# Reshaping a minibinder against BLOC-1 subunit 7

The target is biogenesis of lysosome-related organelles complex 1 (BLOC-1) subunit 7 from Spirurina, possibly a single domain of it.

Target sequence: MAESSPDEVVDNGDMLLSDGIMGIIQPAIERLDSQVHAARASQYTLNMHIRELAQYLKEILEEQQAPYDLDLYVRKLDDSKKRVTAIGNVLQNVHDRLSRLQRNIARQAYQQKQRIIQPVPSPPNR

The binder has 65 residues arranged in three helices.

Starting sequence: MSALEEIARDLVGAAVILQAIKNGDDEKLPEDPDGLDEYADEKLEDPEVRRKFEELLERLERAAS

Structure prediction before any mutation:
């Protein structure tokens, strides 16, 4: 009775990745990843439109056909481009986190199907 | 913090970051991973975000039983 080591083997599925848990997590990951993809497509399209408008304004300024002060609008476009770029960086980070989470969950589910041969007795990863 | 709690935090964290972008609050978002983690953790103090997190965690715990 005094041998308590098997408890760690029984708890080797620290994430407790049953089919029921995967049924909740997988659709949530897929929905969030779809939202990230849609946002990245919109960001790409907006960036292309910003570049086209900036080029058009640059051509007007070079020909000096604009009696208005277009420098303000050029600065606003540059700020918009910086904001789109920052959003793209955040979206890439979210995508990387979801991809890592999905791979970790899939690996744990596969290991549970293959019967865990020898779990490491080291402390769990949180 | 349990493995299910970490999963719930990661999912809700991603959702609140995406919601901030959708709401036009992206200027408040850090661009680095650690900063985004802190942002998401701070958003768990919002009662509505905490409610969604608790509901997800309860579903996960029920499924694990």
């Amino acid at each position: 009775m005094a041998e308590s080591s098997p408890d760690e083997v029984v708890d080797n599925g620290d994430m407790l990745l049953s089919d029921g848990i995967m049924g909740i997590i997988q659709p949530a990951i897929e929905r969030l990843d779809s939202q990230v993809h849609a946002a990245r497509a919109s960001q790409y399209t907006l960036n292309m439109h910003i570049r086209e408008l900036a080029q058009y304004l640059k051509e007007i300024l070079e020909e000096q056909q604009a009696p208005y002060d277009l420098d303000l609008y050029v600065r606003k476009l540059d700020d918009s481009k910086k904001r789109v770029t920052a959003i793209g960086n955040v979206l890439q980070n979210v995508h990387d986190r979801l991809s890592r989470l999905q791979r970790n969950i899939a690996r744990q589910a596969y290991q549970q199907k293959q019967r865990i041969i020898q779990p490491v007795p080291s402390p769990p990863n949180r | 913090m349990s493995a299910l709690e970490e999963i719930a935090r990661d999912l809700v964290g991603a959702a609140v970051i995406l919601q901030a972008i959708k709401n036009g609050d992206d200027e408040k978002l850090p661009e680095d991973p650690d900063g985004l983690d802190e942002y998401a953790d701070e958003k768990l103090e919002d009662p509505e975000v905490r409610r969604k997190f608790e509901e997800l965690l309860e579903r996960l715990e029920r499924a694990a039983s």

The site spans two largely helical stretches of the target, roughly Asp14 to Val36 and Arg83 to Ile105. All structures and binding effects here are computed predictions, not measurements, and may be mistaken. Each candidate makes one change to the parent sequence, the best design so far, and is compared with it.

## The binder's N-terminus and first loop

The first candidate, A3I, enlarges an alanine in helix 1 that has no steady contact with the target. The change is predicted to be tolerated, and the parent sequence stays. Ile3 reaches target Gln108 and binder Asp10 pairs with target Arg100, but binder Ala64 loses target Ile21, so gains and losses may cancel.

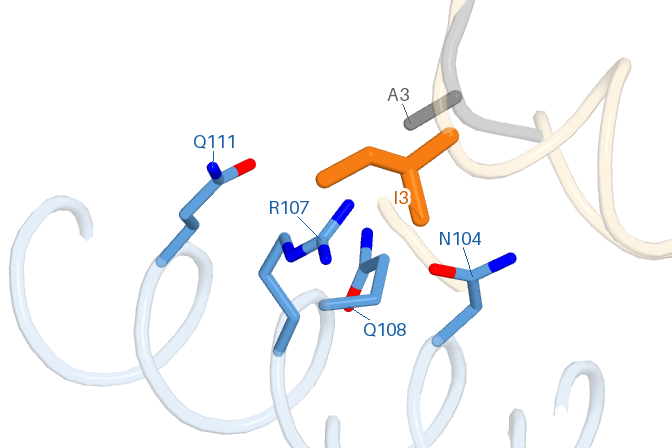
A3I, with the old binder laid onto the new pose, shows the old side chain in gray, the new one in orange and target Asn104, Arg107, Gln108 and Gln111 in blue. Each close-up shows one of several predicted models, with close polar atoms joined by dashes; a bond that most other predictions lack is treated as absent in the text.

P30S replaces a loop proline that only grazes target Val90. This candidate scores above the parent sequence and takes its place. Serine is just as marginal against Val90, so contacts do not explain the gain; a less constrained backbone may let the loop settle better.

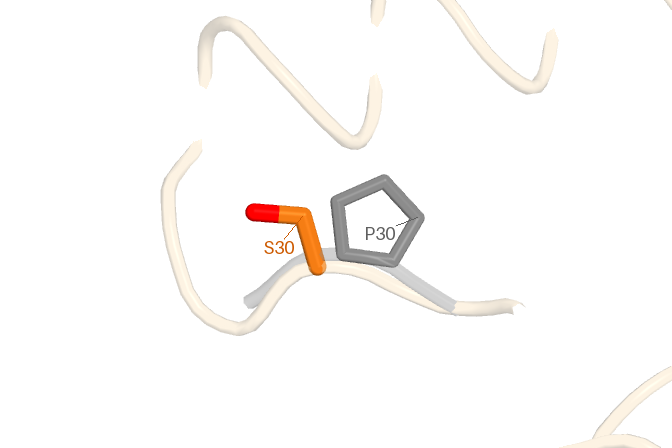
P30S is shown with no target residue near enough to draw.

## Helix 3 and the target's Gly20 to Ala28 stretch

Binder Ala63 rests against target Gly20 and Ile21 and makes a backbone hydrogen bond to target Ser18. Changing it to leucine, A63L, is predicted to be highly damaging. Leu63 keeps both packing partners and adds target Ile24, but the hydrogen bond disappears. A glycine lets a neighboring helix approach closely, and leucine probably props the two apart.

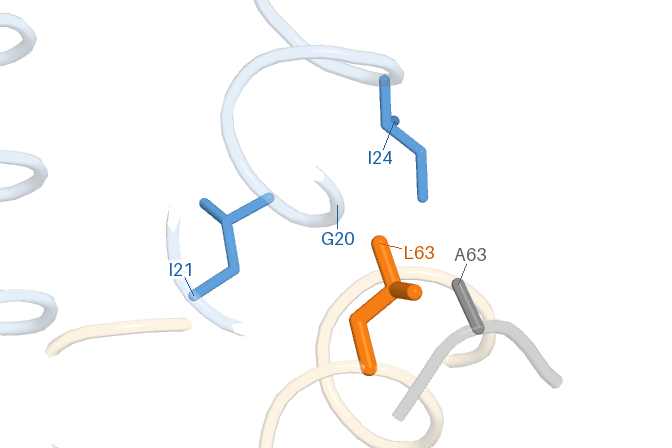
A63L is shown with target Gly20, Ile21 and Ile24.

Next door, A64Y puts an aromatic ring where alanine touches target Ile21. The candidate scores far below the parent sequence. Tyr64 still meets Ile21 and finds no new partner, which suggests that its bulk is hard to accommodate.

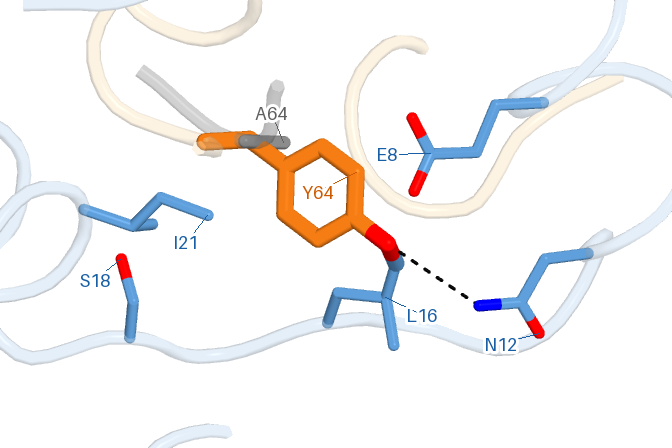
A64Y is shown with target Glu8, Asn12, Leu16, Ser18 and Ile21.

R59A shortens a binder arginine that lies against target Ile24. The change is predicted to be severely deleterious, and the complex can no longer be modelled with confidence. Arginine has a long hydrocarbon stem, which may cover Ile24 in a way alanine cannot.

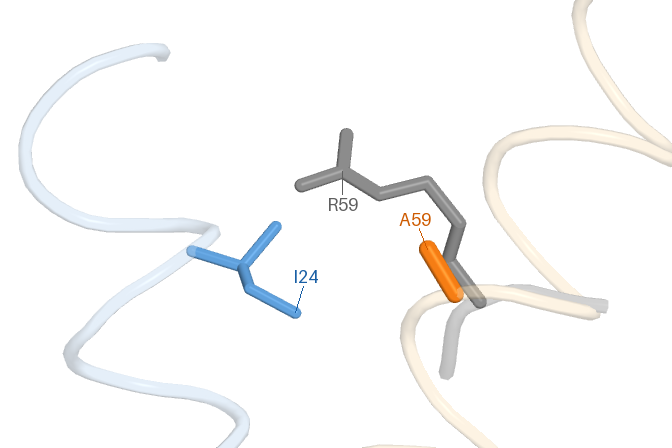
R59A is shown with target Ile24.

L56F enlarges a binder leucine that just brushes the same Ile24. It is predicted to be neutral and is not kept. Phe56 sits against target Ile24 and Ala28, while binder Leu11 loses Ala28. The ring seems to take over a contact that another residue was already supplying.

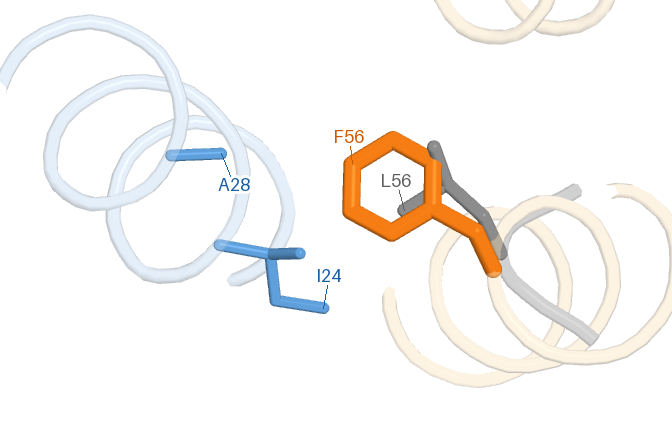
L56F is shown with target Ile24 and Ala28.

One turn along, L60F makes the same substitution at a leucine nestled against target Ile24 and Ile25. Here it is predicted to be very harmful. No reliable binding arrangement emerges, so the reason is uncertain, but a position that is already well filled probably lacks room for a rigid ring.

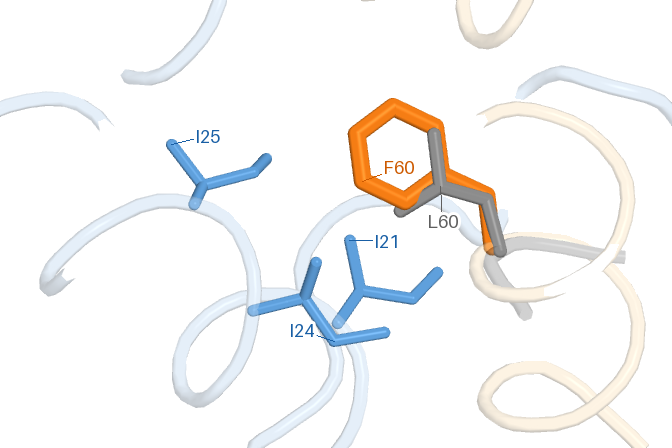
L60F is shown with target Ile21, Ile24 and Ile25.

## Around target Arg83 and Arg97

In helix 2, A40I replaces an alanine with no consistent target contact. The change is predicted to be advantageous and joins Ser30 in the parent sequence. Ile40 only skims target Arg97, and binder Arg9 now lies near that arginine, an unfavorable meeting of like charges. These contacts hardly account for the gain; better packing within the binder is one possibility.

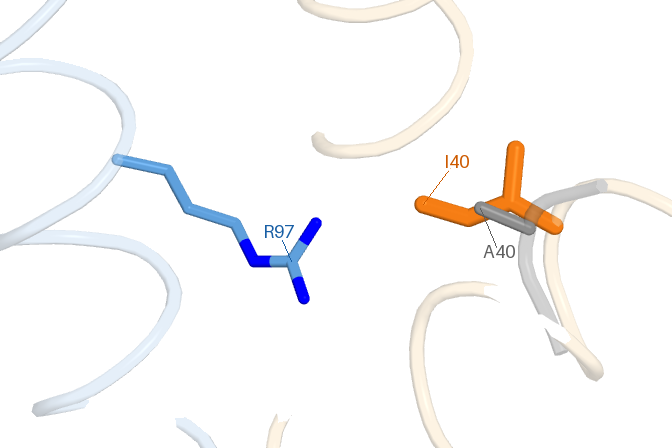
A40I is shown with target Arg97.

D26I removes the charge from a loop aspartate that forms a salt bridge with target Arg83 and leans on both it and target Ile87. The candidate scores level with the parent sequence, which is retained. Ile26 lies against target Ala86 and Ile87, and binder Glu27 takes over the salt bridge. Binder Leu18 and Ile21 also gain contact with target Val94 and Val90, respectively. The neighboring acid and the extra packing probably compensate for the lost aspartate.

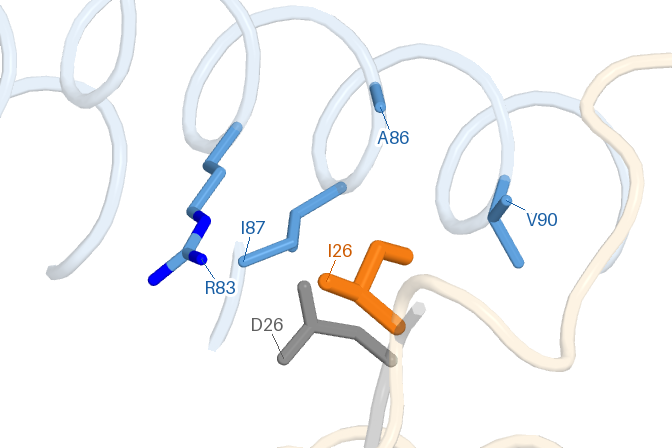
D26I is shown with target Arg83, Ala86, Ile87 and Val90.

D10E adds one methylene group to a helix 1 aspartate that makes only glancing contact with target Leu101. This is predicted to be beneficial, and Glu10 is carried forward. It forms a salt bridge with target Arg97, although binder Asp26 no longer packs against target Arg83. The charge is unchanged, so longer reach is the likely advantage, perhaps helped by glutamate's greater preference for helices.

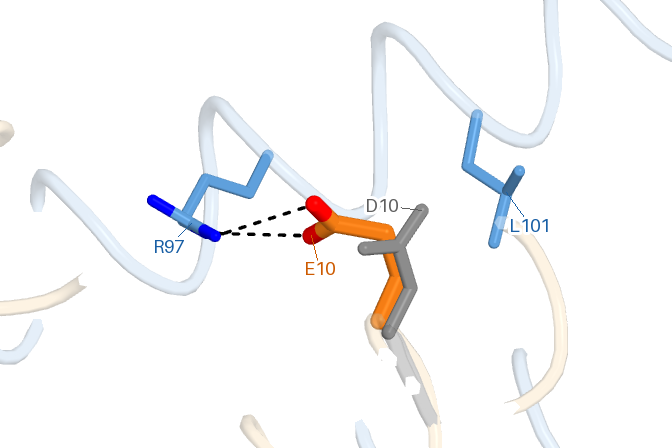
D10E is shown with target Arg97 and Leu101.

A14D introduces another acid nearby, at an alanine that touches target Leu32. It is predicted to be harmless but brings no gain, and is left out. Asp14 pairs with target Arg97 and contacts target Val94. Binder Leu18 also gains Val94, while binder Leu11 loses Leu32. Arg97 already has acidic partners, and the cost of placing a charge among nonpolar residues may offset one more.

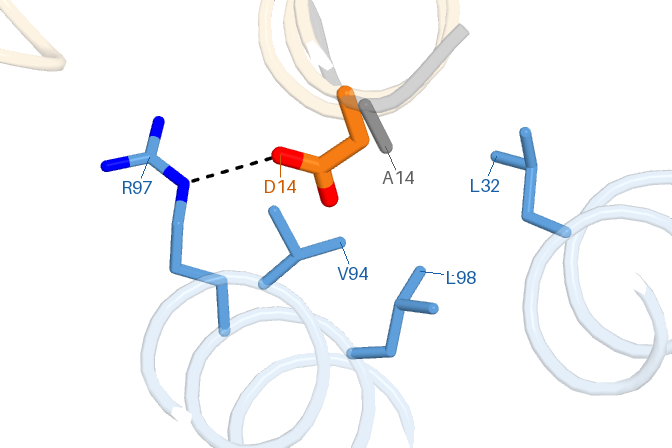
A14D is shown with target Leu32, Val94, Arg97 and Leu98.

## Helix 1 between the target's helices

Binder Leu11 spans both stretches of the site, touching target Ala28, Leu32 and Leu101. With L11R, the candidate scores far below the parent sequence. Arg11 lies against target Ile25, Ala28 and Leu32, close to the like charge of target Arg31. Binder Ile7 and Glu10 pick up Leu101, but binder Ala14 loses Leu32 and binder Ala63 loses its hydrogen bond. Charge repulsion and a polar group in an oily groove are the likely problems.

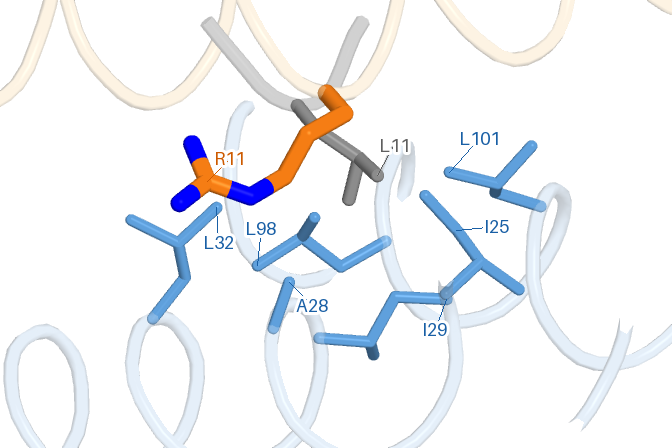
L11R is shown with target Ile25, Ala28, Ile29, Leu32, Leu98 and Leu101.

L11I swaps the same bridging leucine for its isomer. The change is predicted to be tolerated, and leucine stays. Ile11 keeps target Ala28 and Leu32 but lets go of Leu101. Both variants give up that contact, so its loss alone is unlikely to explain the arginine result; nonpolar character appears to matter more than exact shape.

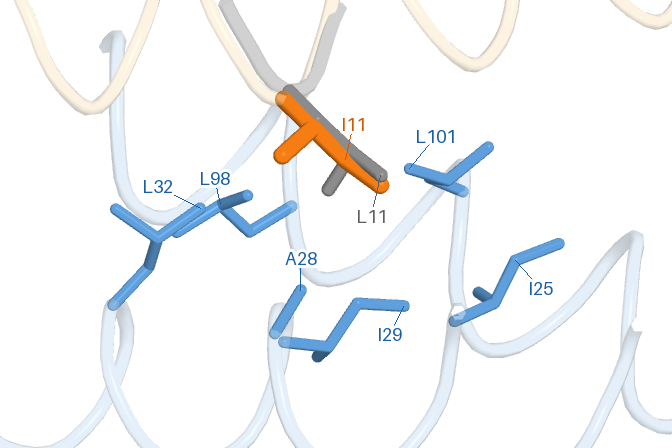
L11I is shown with target Ile25, Ala28, Ile29, Leu32, Leu98 and Leu101.

## The margins of the interface

Q19E adds a negative charge at a helix 1 glutamine with no stable target partner. The predicted effect is neutral, so the parent sequence stands. Glu19 finds no partner either, and binder Leu18 slips off target Leu32. With nothing to pair with, the charge probably contributes little.

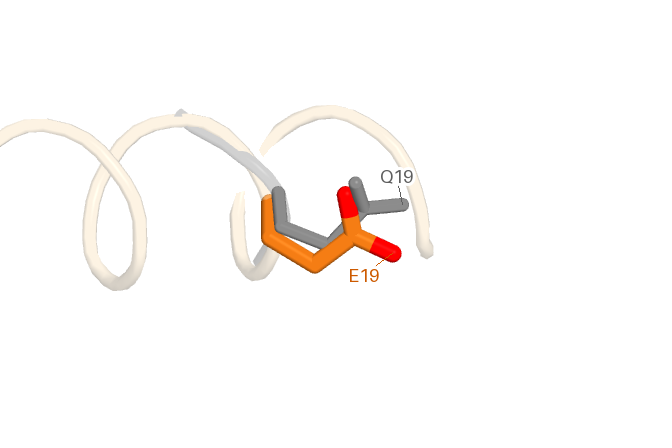
Q19E is shown with no target residue within drawing range.

F53Y adds a hydroxyl to a helix 3 phenylalanine that makes no lasting contact with the target. The candidate scores about even with the parent sequence and is set aside. Tyr53 also stays clear of the target. Binder Ile7 gains target Leu101 and Ile105, while binder Ala63 loses its hydrogen bond, hinting that this bond was not the whole problem in A63L.

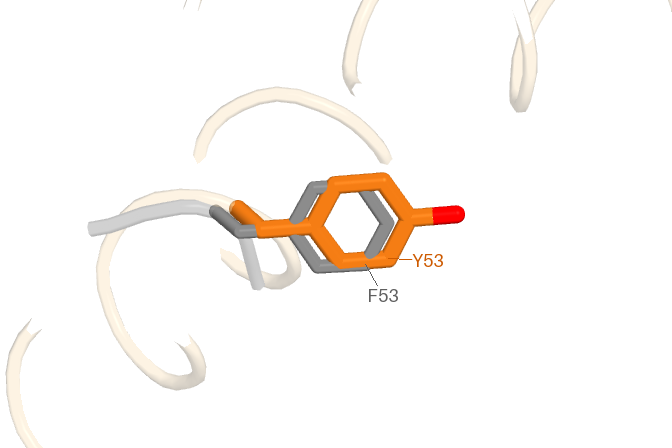
F53Y is shown without target residues, as none lies close by.

A3P returns to binder Ala3, which in the current parent sequence touches target Met15. It is predicted to be harmless and is not adopted. Pro3 keeps Met15, though binder Leu18 loses target Leu32. Proline usually disrupts helices, but the first turn needs no backbone NH donor, which likely explains the tolerance.

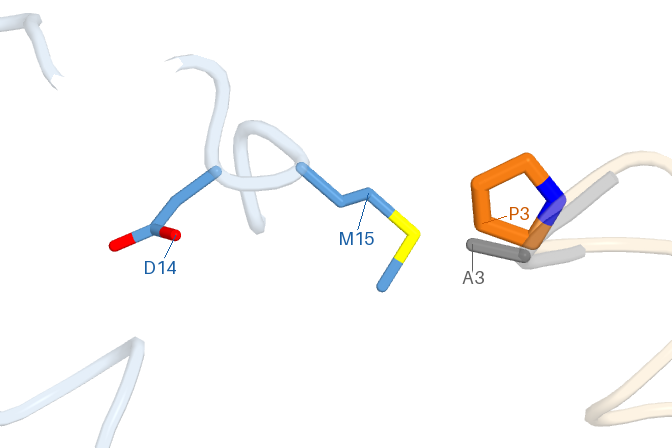
A3P is shown with target Asp14 and Met15.

L29Q puts a polar side chain in place of a loop leucine that rests on target Val90. This change is predicted to be neutral and is not carried forward. Gln29 still touches Val90, presumably with its carbon stem while its amide remains near solvent.

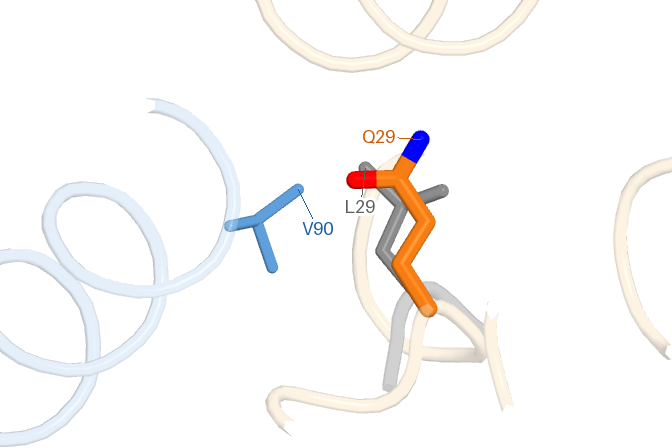
L29Q is shown with target Val90.

## What this target wants

The best design combines P30S, A40I and D10E. It scores far above the starting sequence, with a confidently predicted interface.

Final sequence: MSALEEIARELVGAAVILQAIKNGDDEKLSEDPDGLDEYIDEKLEDPEVRRKFEELLERLERAAS

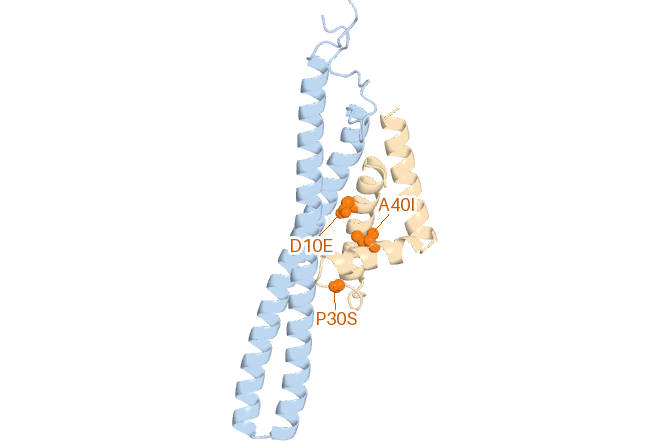
The whole final complex shows the target in pale blue, the binder in pale orange and the side chains that differ from the start as orange spheres.

The predictions favor a nonpolar face on helix 1, with leucine or isoleucine at binder position 11 against target Ala28 and Leu32. Binder Ile7, Ile17, Leu18 and Ile21 extend that face in the model, though none was varied. On helix 3, they favor a close fit to the target's Gly20 to Ile25 stretch: the long arginine at 59, leucine at 60 and small alanines at 63 and 64.

Acids are favored where they can reach the target's arginines, with binder Glu10 and Asp37 at Arg97 and either Asp26 or Glu27 at Arg83. Ser30 and Ile40 are also preferred, for reasons the contacts leave open. Binder positions 3, 14, 19, 29, 53 and 56 accept the substitutions tried without gaining from them.

The predictions argue against a positive charge at binder position 11, trimming position 59 to alanine, and extra bulk at 60, 63 or 64.